# Editing a minibinder against a bacterial methyltransferase type 11 domain-containing protein

Target: MSSEQTPQDHGWLTQASTDSGEVAKYYDEWATDYNDTLVSWNYRAPADTANLLKQYVPIDHRILDAGCGTGLSGQALHDAGYRDIVGIDISPDSLVIAEKTNVYRQVQTQDLQQTPFPFETDSFDALACVGVMTYVAEPAPVFREYCRLVSSGGYLVFTQRTDLFDAQDYNAVMAQLQDEGLWEIVSVSEPQPYLPNNEDYGDRILVIYIVARVK

Starting binder, 70 residues: MTYPELRAEAIEVGYRLRGSTDPEESDRLAREFMRLARQRAPLAEDDVILAVDLAELQGWALTPYLEANQ

Structure prediction before any mutation:
Amino acid sequence: MSSEQTPQDHGWLTQASTDSGEVAKYYDEWATDYNDTLVSWNYRAPADTANLLKQYVPIDHRILDAGCGTGLSGQALHDAGYRDIVGIDISPDSLVIAEKTNVYRQVQTQDLQQTPFPFETDSFDALACVGVMTYVAEPAPVFREYCRLVSSGGYLVFTQRTDLFDAQDYNAVMAQLQDEGLWEIVSVSEPQPYLPNNEDYGDRILVIYIVARVK
Amino acid sequence: MTYPELRAEAIEVGYRLRGSTDPEESDRLAREFMRLARQRAPLAEDDVILAVDLAELQGWALTPYLEANQ
């Protein structure tokens, strides 16, 4: 990384000193601004997901926000009119922040890769999973749990970056669950920008939105 | 190690960090995550896909730790 003059890239990581004190200082500056950086880049995946979900799911339905983090996706769902939203994330620290948004009926610590989650089968009408599958090495078990949690005929909306969609062969994973009778893939979007105001990356890595209907 | 191998290790450390409630363990994990980021950073030079991935992994793993533990 040699573009030190681009304020939104990670050039500081490639130039960090081997002195642990200086590394901690650069890391502290970057990490405290990360959410503000996403806002400045117009991170649109939460809003796009909420708008997509609204095409299929009535606003009085119960939504699980899987991997809710600090609550950006919950806020987008609430802005779209949803009020019965449950958030789960592995980070207790993130959930403290998510709870302060007041958009969730409940938040719960949960590692998405440790199934089953502590909810009954068919206990949600829909599920949103925004920007989280990026960090899941084996998506099929997680998707099977999503299908258990959401009532037959309910909807899942989730995102994946184009590079990882290809590298993890998401087409094959999605087809496998459909062949097993767990869901029907309703739509797979064209690649979409999700950081359109990032001058270096805005159209280089894109996101795909997937809608599945649970069977 | 290749970028994907270092990435997998970084994600494992990131999950442990995000799930941690012990300040001493969190500090150790954050430093370990940064050490892995330093190993990945040269591999991401002049590769925009890896550059975005590096930045997103950093934000995902470290932001909750810093904001919650100020």
């Amino acid at each position: 990384m040699s573009s030190e003059q681009t304020p939104q890239d990670h050039g500081w990581l490639t130039q960090a000193s081997t002195d642990s004190g200086e590394v901690a200082k650069y890391y502290d500056e970057w990490a405290t601004d990360y959410n503000d950086t996403l806002v400045s880049w117009n991170y649109r995946a939460p809003a796009d997901t909420a708008n997509l979900l609204k095409q299929y799911v009535p606003i009085d339905h119960r939504i699980l926000d899987a991997g809710c983090g600090t609550g950006l996706s919950g806020q987008a769902l609430h802005d779209a009119g949803y009020r019965d939203i449950v958030g789960i994330d592995i980070s207790p620290d993130s959930l403290v922040i998510a709870e302060k948004t007041n958009v969730y009926r409940q938040v719960q610590t949960q590692d998405l890769q440790q199934t089953p989650f502590p909810f009954e089968t068919d206990s949600f009408d829909a599920l949103a999973c925004v920007g989280v599958m990026t960090y899941v090495a084996e998506p099929a078990p997680v998707f099977r749990e999503y299908c258990r949690l959401v009532s037959s005929g309910g909807y899942l909306v989730f995102t994946q970056r184009t590079d990882l969609f290809d590298a993890q062969d998401y087409n094959a994973v999605m087809a496998q669950l459909q062949d097993e009778g767990l869901w029907e893939i309703v739509s797979v979007s064209e690649p979409q920008p999700y950081l359109p105001n990032n001058e270096d990356y805005g159209d280089r890595i894109l996101v795909i939105y997937i809608v599945a209907r649970v069977k | 190690m290749t970028y994907p191998e270092l990435r997998a290790e970084a994600i494992e450390v990131g999950y442990r960090l995000r799930g941690s409630t012990d300040p001493e363990e969190s500090d150790r994990l954050a430093r370990e995550f940064m050490r892995l980021a330093r190993q990945r950073a040269p591999l991401a030079e002049d590769d925009v896909i890896l550059a975005v991935d590096l930045a997103e992994l950093q934000g995902w793993a470290l932001t909750p730790y810093l904001e919650a533990n100020q």

The site includes the target's Ile90 and Tyr135, a charged patch around its Arg161, and a helical face bearing its Tyr27 and Trp30. All structures and binding effects here come from computation, not measurement.

Each step edits the best design so far, called the reference. Residues are the binder's unless marked as the target's.

## Helix 3 and the periphery

Step 1 puts serine in place of Ala51, which rests against target Tyr201, and glutamate in place of Asp53, which forms a salt bridge with target Arg161. The variant's predicted grip is looser than before. Ser51 meets target Gln8 and hydrogen-bonds to target His10 instead, while Glu53 keeps the bridge. Either the lost packing or the longer acid could be responsible.

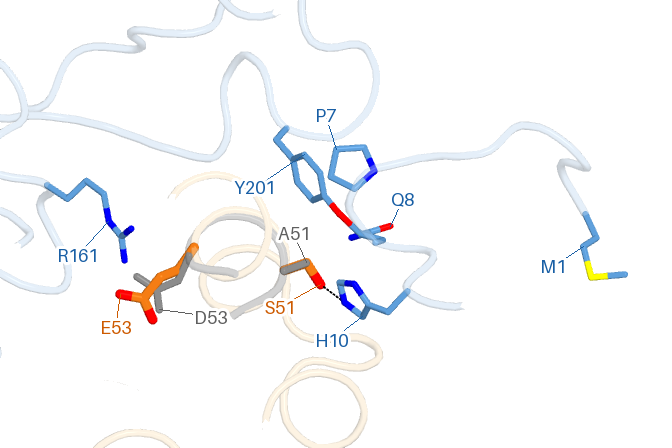
Serine in place of Ala51 and glutamate in place of Asp53 (old side chains gray, new orange), with target Gln8, His10, Arg161 and Tyr201 in blue. Here and below, any dashes link polar atoms that lie close in one sampled model; a bond that most other predictions lack is treated as absent in the text.

Step 2 puts serine in place of Thr21, which lies against target Pro92, and isoleucine in place of Arg38, which grazes target Thr18. The modelled hold is about the same, so the reference stays. Ser21 only brushes the proline, while Ile38 settles against target Val23, Tyr26 and Tyr27. Loss and gain may cancel.

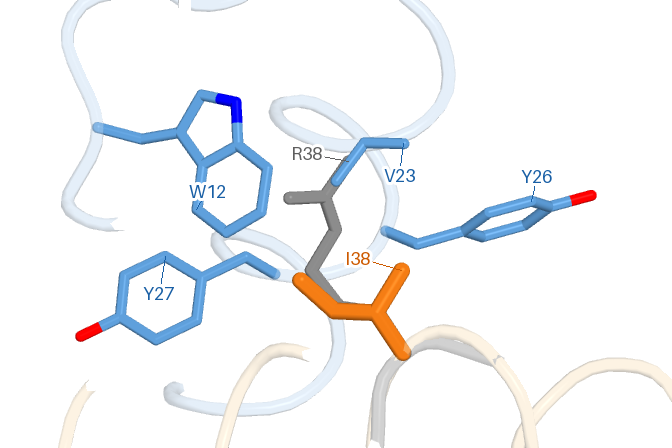
Isoleucine in place of Arg38 near target Val23, Tyr26 and Tyr27, with the old binder overlaid on the new pose.

Step 3 puts tyrosine in place of both Glu56 and Gly59, and isoleucine in place of Leu66. Glu56 pairs with target Arg161 and hydrogen-bonds to target Tyr194 and Tyr135. Gly59 skims target Tyr34, and Leu66 contacts target Tyr27 and Asp28. The combination is predicted to be strongly unfavorable. No reliable binding pose emerges, perhaps because a charge pair disappears or the rings crowd the interface.

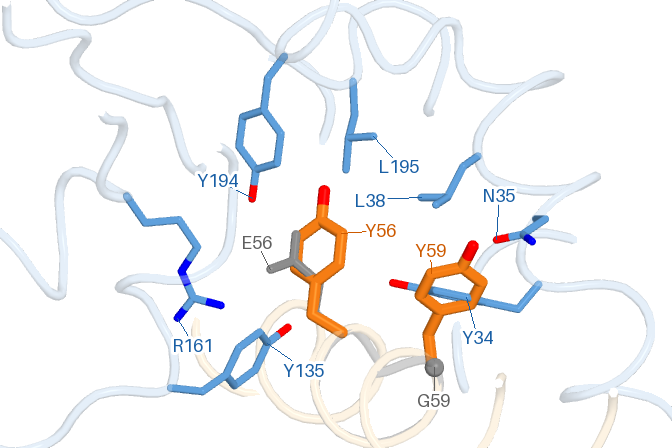
Tyrosines in place of Glu56 and Gly59, overlaid on the earlier pose near target Tyr34, Arg161 and Tyr194.

Step 4 puts proline in place of Asp53, the other acid paired with target Arg161. Computed binding is greatly weakened relative to the reference, and the binder's placement becomes uncertain. Proline removes both the charge and a backbone NH, so it may disturb helix 3 as well as the bridge.

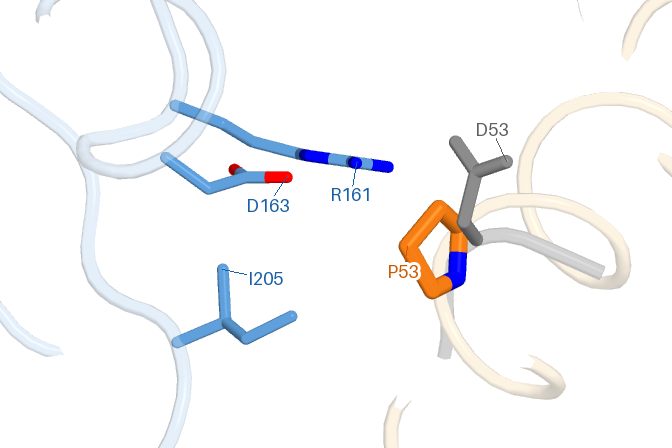
Proline in place of Asp53, overlaid on the earlier pose near target Arg161, Asp163 and Ile205.

Step 5 puts valine in place of Glu56, the partner of target Arg161 and Tyr194, and tyrosine in place of Trp60, which leans on target Tyr135. This produces much looser predicted binding, with no dependable pose. Losing the acid is again a plausible cause, though the smaller ring may contribute.

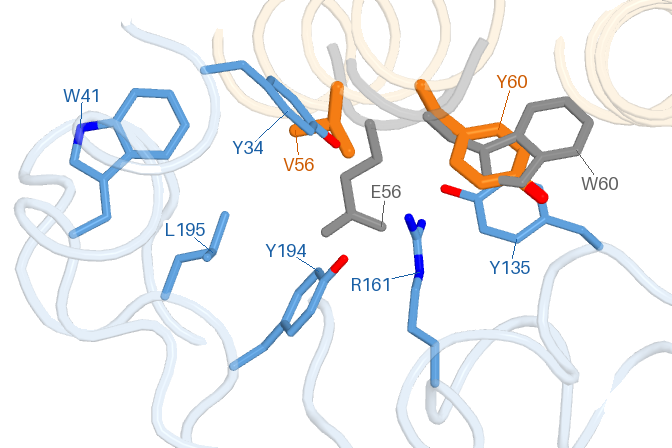
Valine in place of Glu56 and tyrosine in place of Trp60, near target Tyr135, Arg161 and Tyr194.

## Around the target's aromatic residues

Step 6 puts tryptophan in place of Tyr15, lysine in place of Ala51 and isoleucine in place of Leu66. On helix 1, Tyr15 touches target Ile90, Gln113 and Tyr135, hydrogen-bonding to the last one's backbone. Ala51 meets target Tyr201, and Leu66 meets target Tyr27 and Asp28. The predicted grip is tighter, and all three edits enter the reference.

Trp15 keeps the tyrosine's contacts, Lys51 has no steady partner, and Ile66 retains target Tyr27. Arg18 loses a backbone hydrogen bond to target Ser91. The larger indole may fill its site better, but no edit can be credited alone.

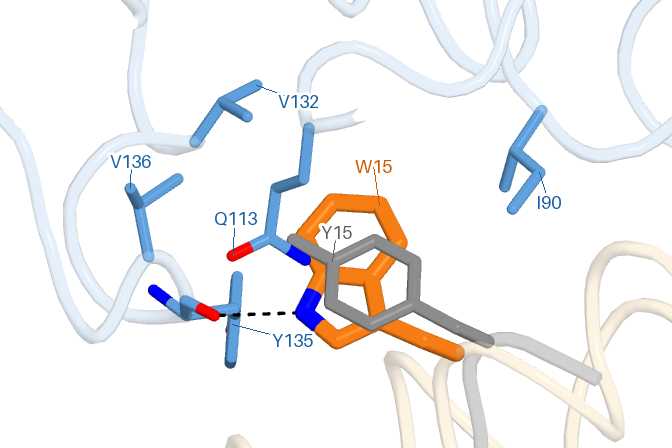
Tryptophan in place of Tyr15, among target Ile90, Gln113 and Tyr135.

Step 7 puts valine in place of Ile11, which touches target Tyr135, and methionine in place of Gln58, which touches target Trp30. The modelled hold tightens, and both edits are kept. Those contacts persist and Met58 adds target Leu13, although Glu56 loses its packing against target Tyr194. A flexible, nonpolar methionine plausibly suits this greasy patch better than an amide, but valine may also help.

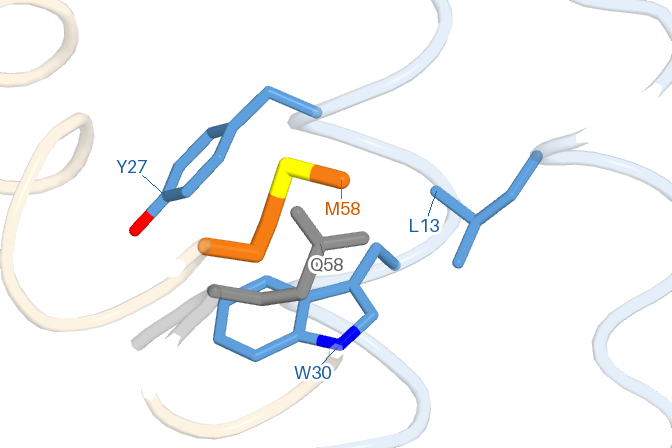
Methionine in place of Gln58, beside target Leu13, Tyr27 and Trp30.

Step 8 puts alanine in place of Gly19, lysine in place of Asp53 and arginine in place of Leu57. Gly19 grazes target Ile90 and Pro92, Asp53 pairs with target Arg161, and Leu57 lies against target Tyr135. The prediction is strongly unfavorable, and no trustworthy pose remains. Added positive charge near target Arg161 is a likely cause.

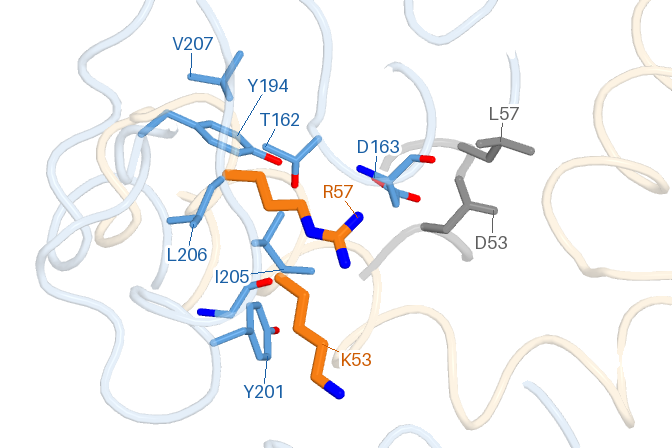
Lysine in place of Asp53 and arginine in place of Leu57, overlaid on the earlier pose near target Asp163, Tyr194 and Ile205.

Step 9 puts phenylalanine in place of Trp15, which is hydrogen-bonded to target Tyr135, and isoleucine in place of Gly59, which now brushes target Trp30. Computed binding is weakened relative to the reference. Phe15 still touches target Ile90 and Tyr135 but loses the hydrogen bond and target Gln113, while Ile59 reaches target Tyr34. The missing donor may matter, as may the added bulk at 59.

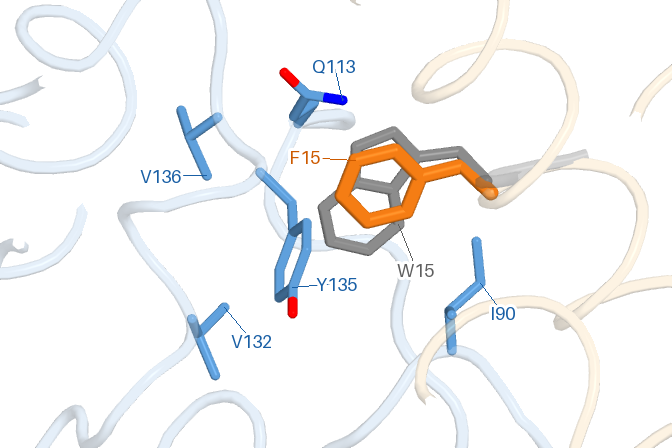
Phenylalanine in place of Trp15, among target Ile90, Gln113 and Tyr135.

## Helices 1 and 2

Step 10 puts phenylalanine in place of Arg7 and valine in place of Arg38. Arg7 hydrogen-bonds to the backbone of target Thr134 and touches target Leu164, while Arg38 contacts target Ala16 and Ser17. The pair produces much looser predicted binding. Phe7 finds no lasting contact, Val38 meets target Leu13, and helix 3 contacts rearrange. Arg7's hydrogen bond may outweigh any repulsion from nearby target Arg161.

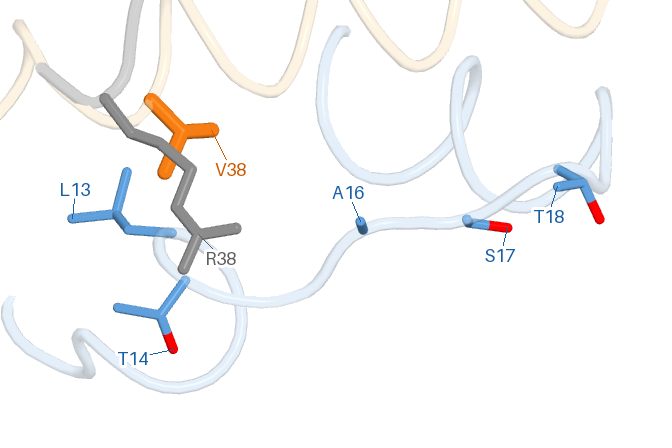
Valine in place of Arg38, near target Leu13, Ala16 and Ser17.

Step 11 puts alanine in place of Gly14, which has no steady target contact. The predicted grip is tighter, and the edit joins the reference. Ala14 has no steady contact either, but neighboring Trp15 gains target Leu112 and Val132. Alanine favors helices more than glycine does, so it may help position the indole.

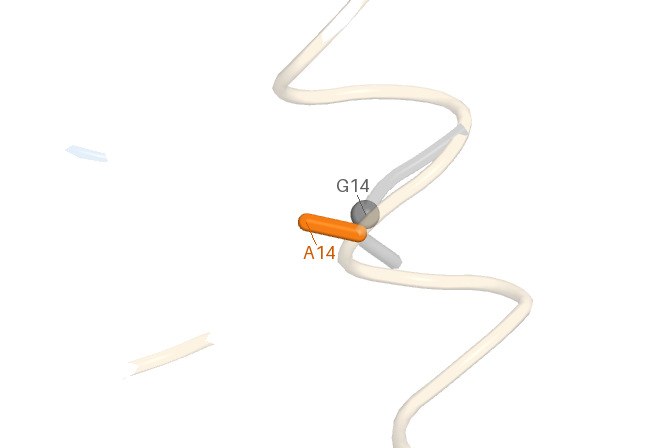
Alanine in place of Gly14, with no target residue close enough to draw.

## The charged positions and the Trp15 site

Step 12 puts lysine in place of Glu56, still bonded to target Arg161 and Tyr194. The modelled hold is far looser. Lys56 rests against the tyrosine but makes neither bond, and the binder shifts, shedding contacts elsewhere. This lone edit suggests that target Arg161 needs an opposite charge here.

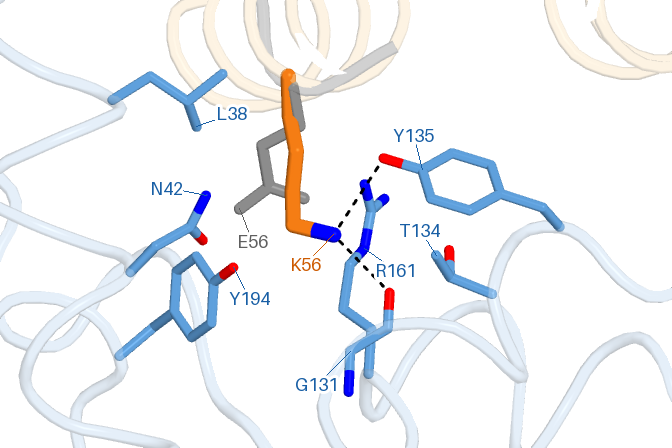
Lysine in place of Glu56, near target Tyr135, Arg161 and Tyr194.

Step 13 puts valine in place of Trp15, nestled among target Ile90, Leu112, Gln113, Val132 and Tyr135, and lysine in place of Ala68, which grazes target Asp93. The prediction is strongly unfavorable. The pose moves, and Lys68 contacts that aspartate while Val15 only skims its surroundings. Valine is probably too small to replace the indole.

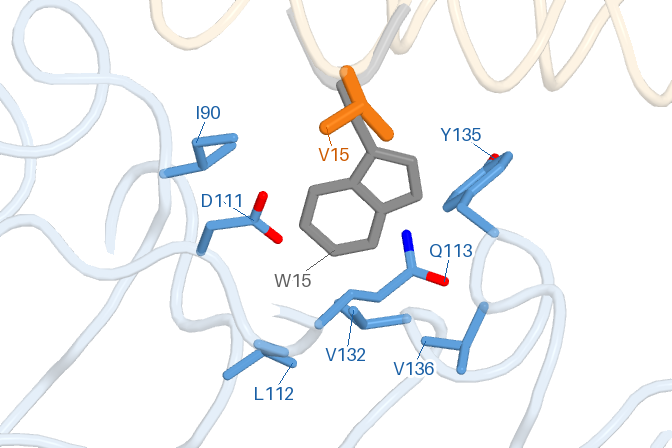
Valine in place of Trp15, among target Ile90, Leu112, Gln113 and Tyr135.

Step 14 puts glutamate in place of Lys51, which brushes target Tyr34 and Tyr201, and glutamine in place of Glu67, which brushes target Ile97. Computed binding is greatly weakened. Both new residues make only glancing contacts, yet the binder shifts, parting Val11 from target Tyr135 and Val48 from target Tyr201. The local contacts don't explain so large an effect.

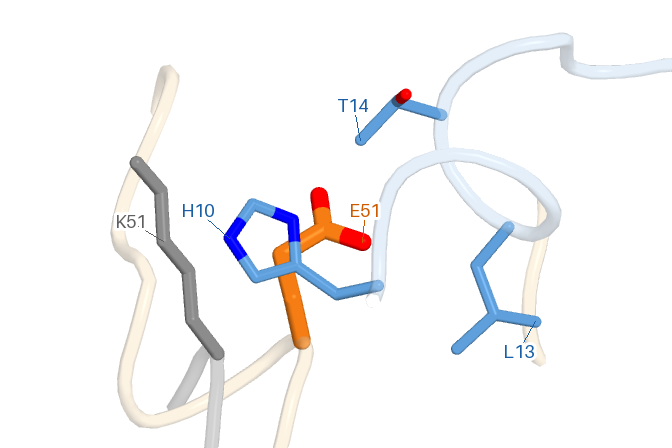
Glutamate in place of Lys51 near target His10, Leu13 and Thr14, with the old binder overlaid on the new pose.

Step 15 puts leucine in place of Trp15, methionine in place of Arg18 and serine in place of Asp27. Trp15 fills its site beside target Tyr135, Arg18 forms a salt bridge with target Asp89, and Asp27 grazes target Ser20. Together the edits produce far looser predicted binding, without a credible pose. Removing both the indole and the bridge probably leaves helix 1 poorly anchored.

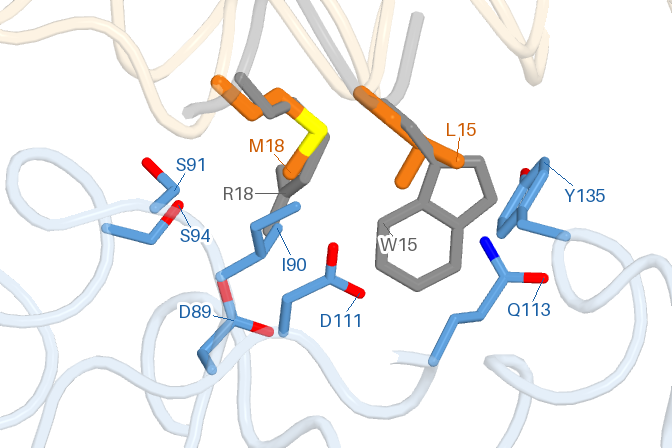
Leucine in place of Trp15 and methionine in place of Arg18, near target Asp89, Ile90 and Tyr135.

## The whole interface

The best design is the reference from step 11, predicted to bind far better than the start and with a confidently modelled interface. It carries Val11, Ala14, Trp15, Lys51, Met58 and Ile66.

Final binder: MTYPELRAEAVEVAWRLRGSTDPEESDRLAREFMRLARQRAPLAEDDVILKVDLAELMGWALTPYIEANQ

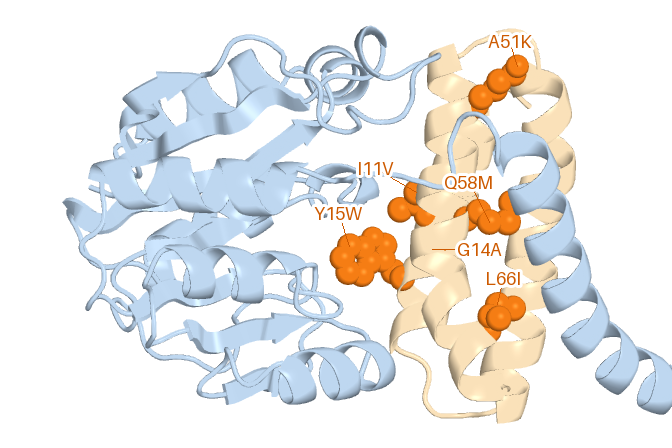
The final complex, with the target pale blue, the binder pale orange and side chains that differ from the start as orange spheres.

On helix 1, the predictions favor a large aromatic hydrogen-bond donor at 15, supported by alanine at 14, the only improvement isolated by a single edit. The favored design also keeps arginines at 7 and 18 for target Thr134 and Asp89.

On helix 3, they favor aspartate at 53 and glutamate at 56, facing target Arg161. Nonpolar side chains at 57 and 60 join Val11 around target Tyr135, while those at 54, 58, 62 and 66 cover target Tyr27 and Trp30.

The clearest things to avoid are proline at 53 and lysine at 56. Smaller nonpolar residues at 15, lysine at 53 and the loss of Arg7 or Arg18 also fare poorly in the predictions, though each is tested only alongside other edits.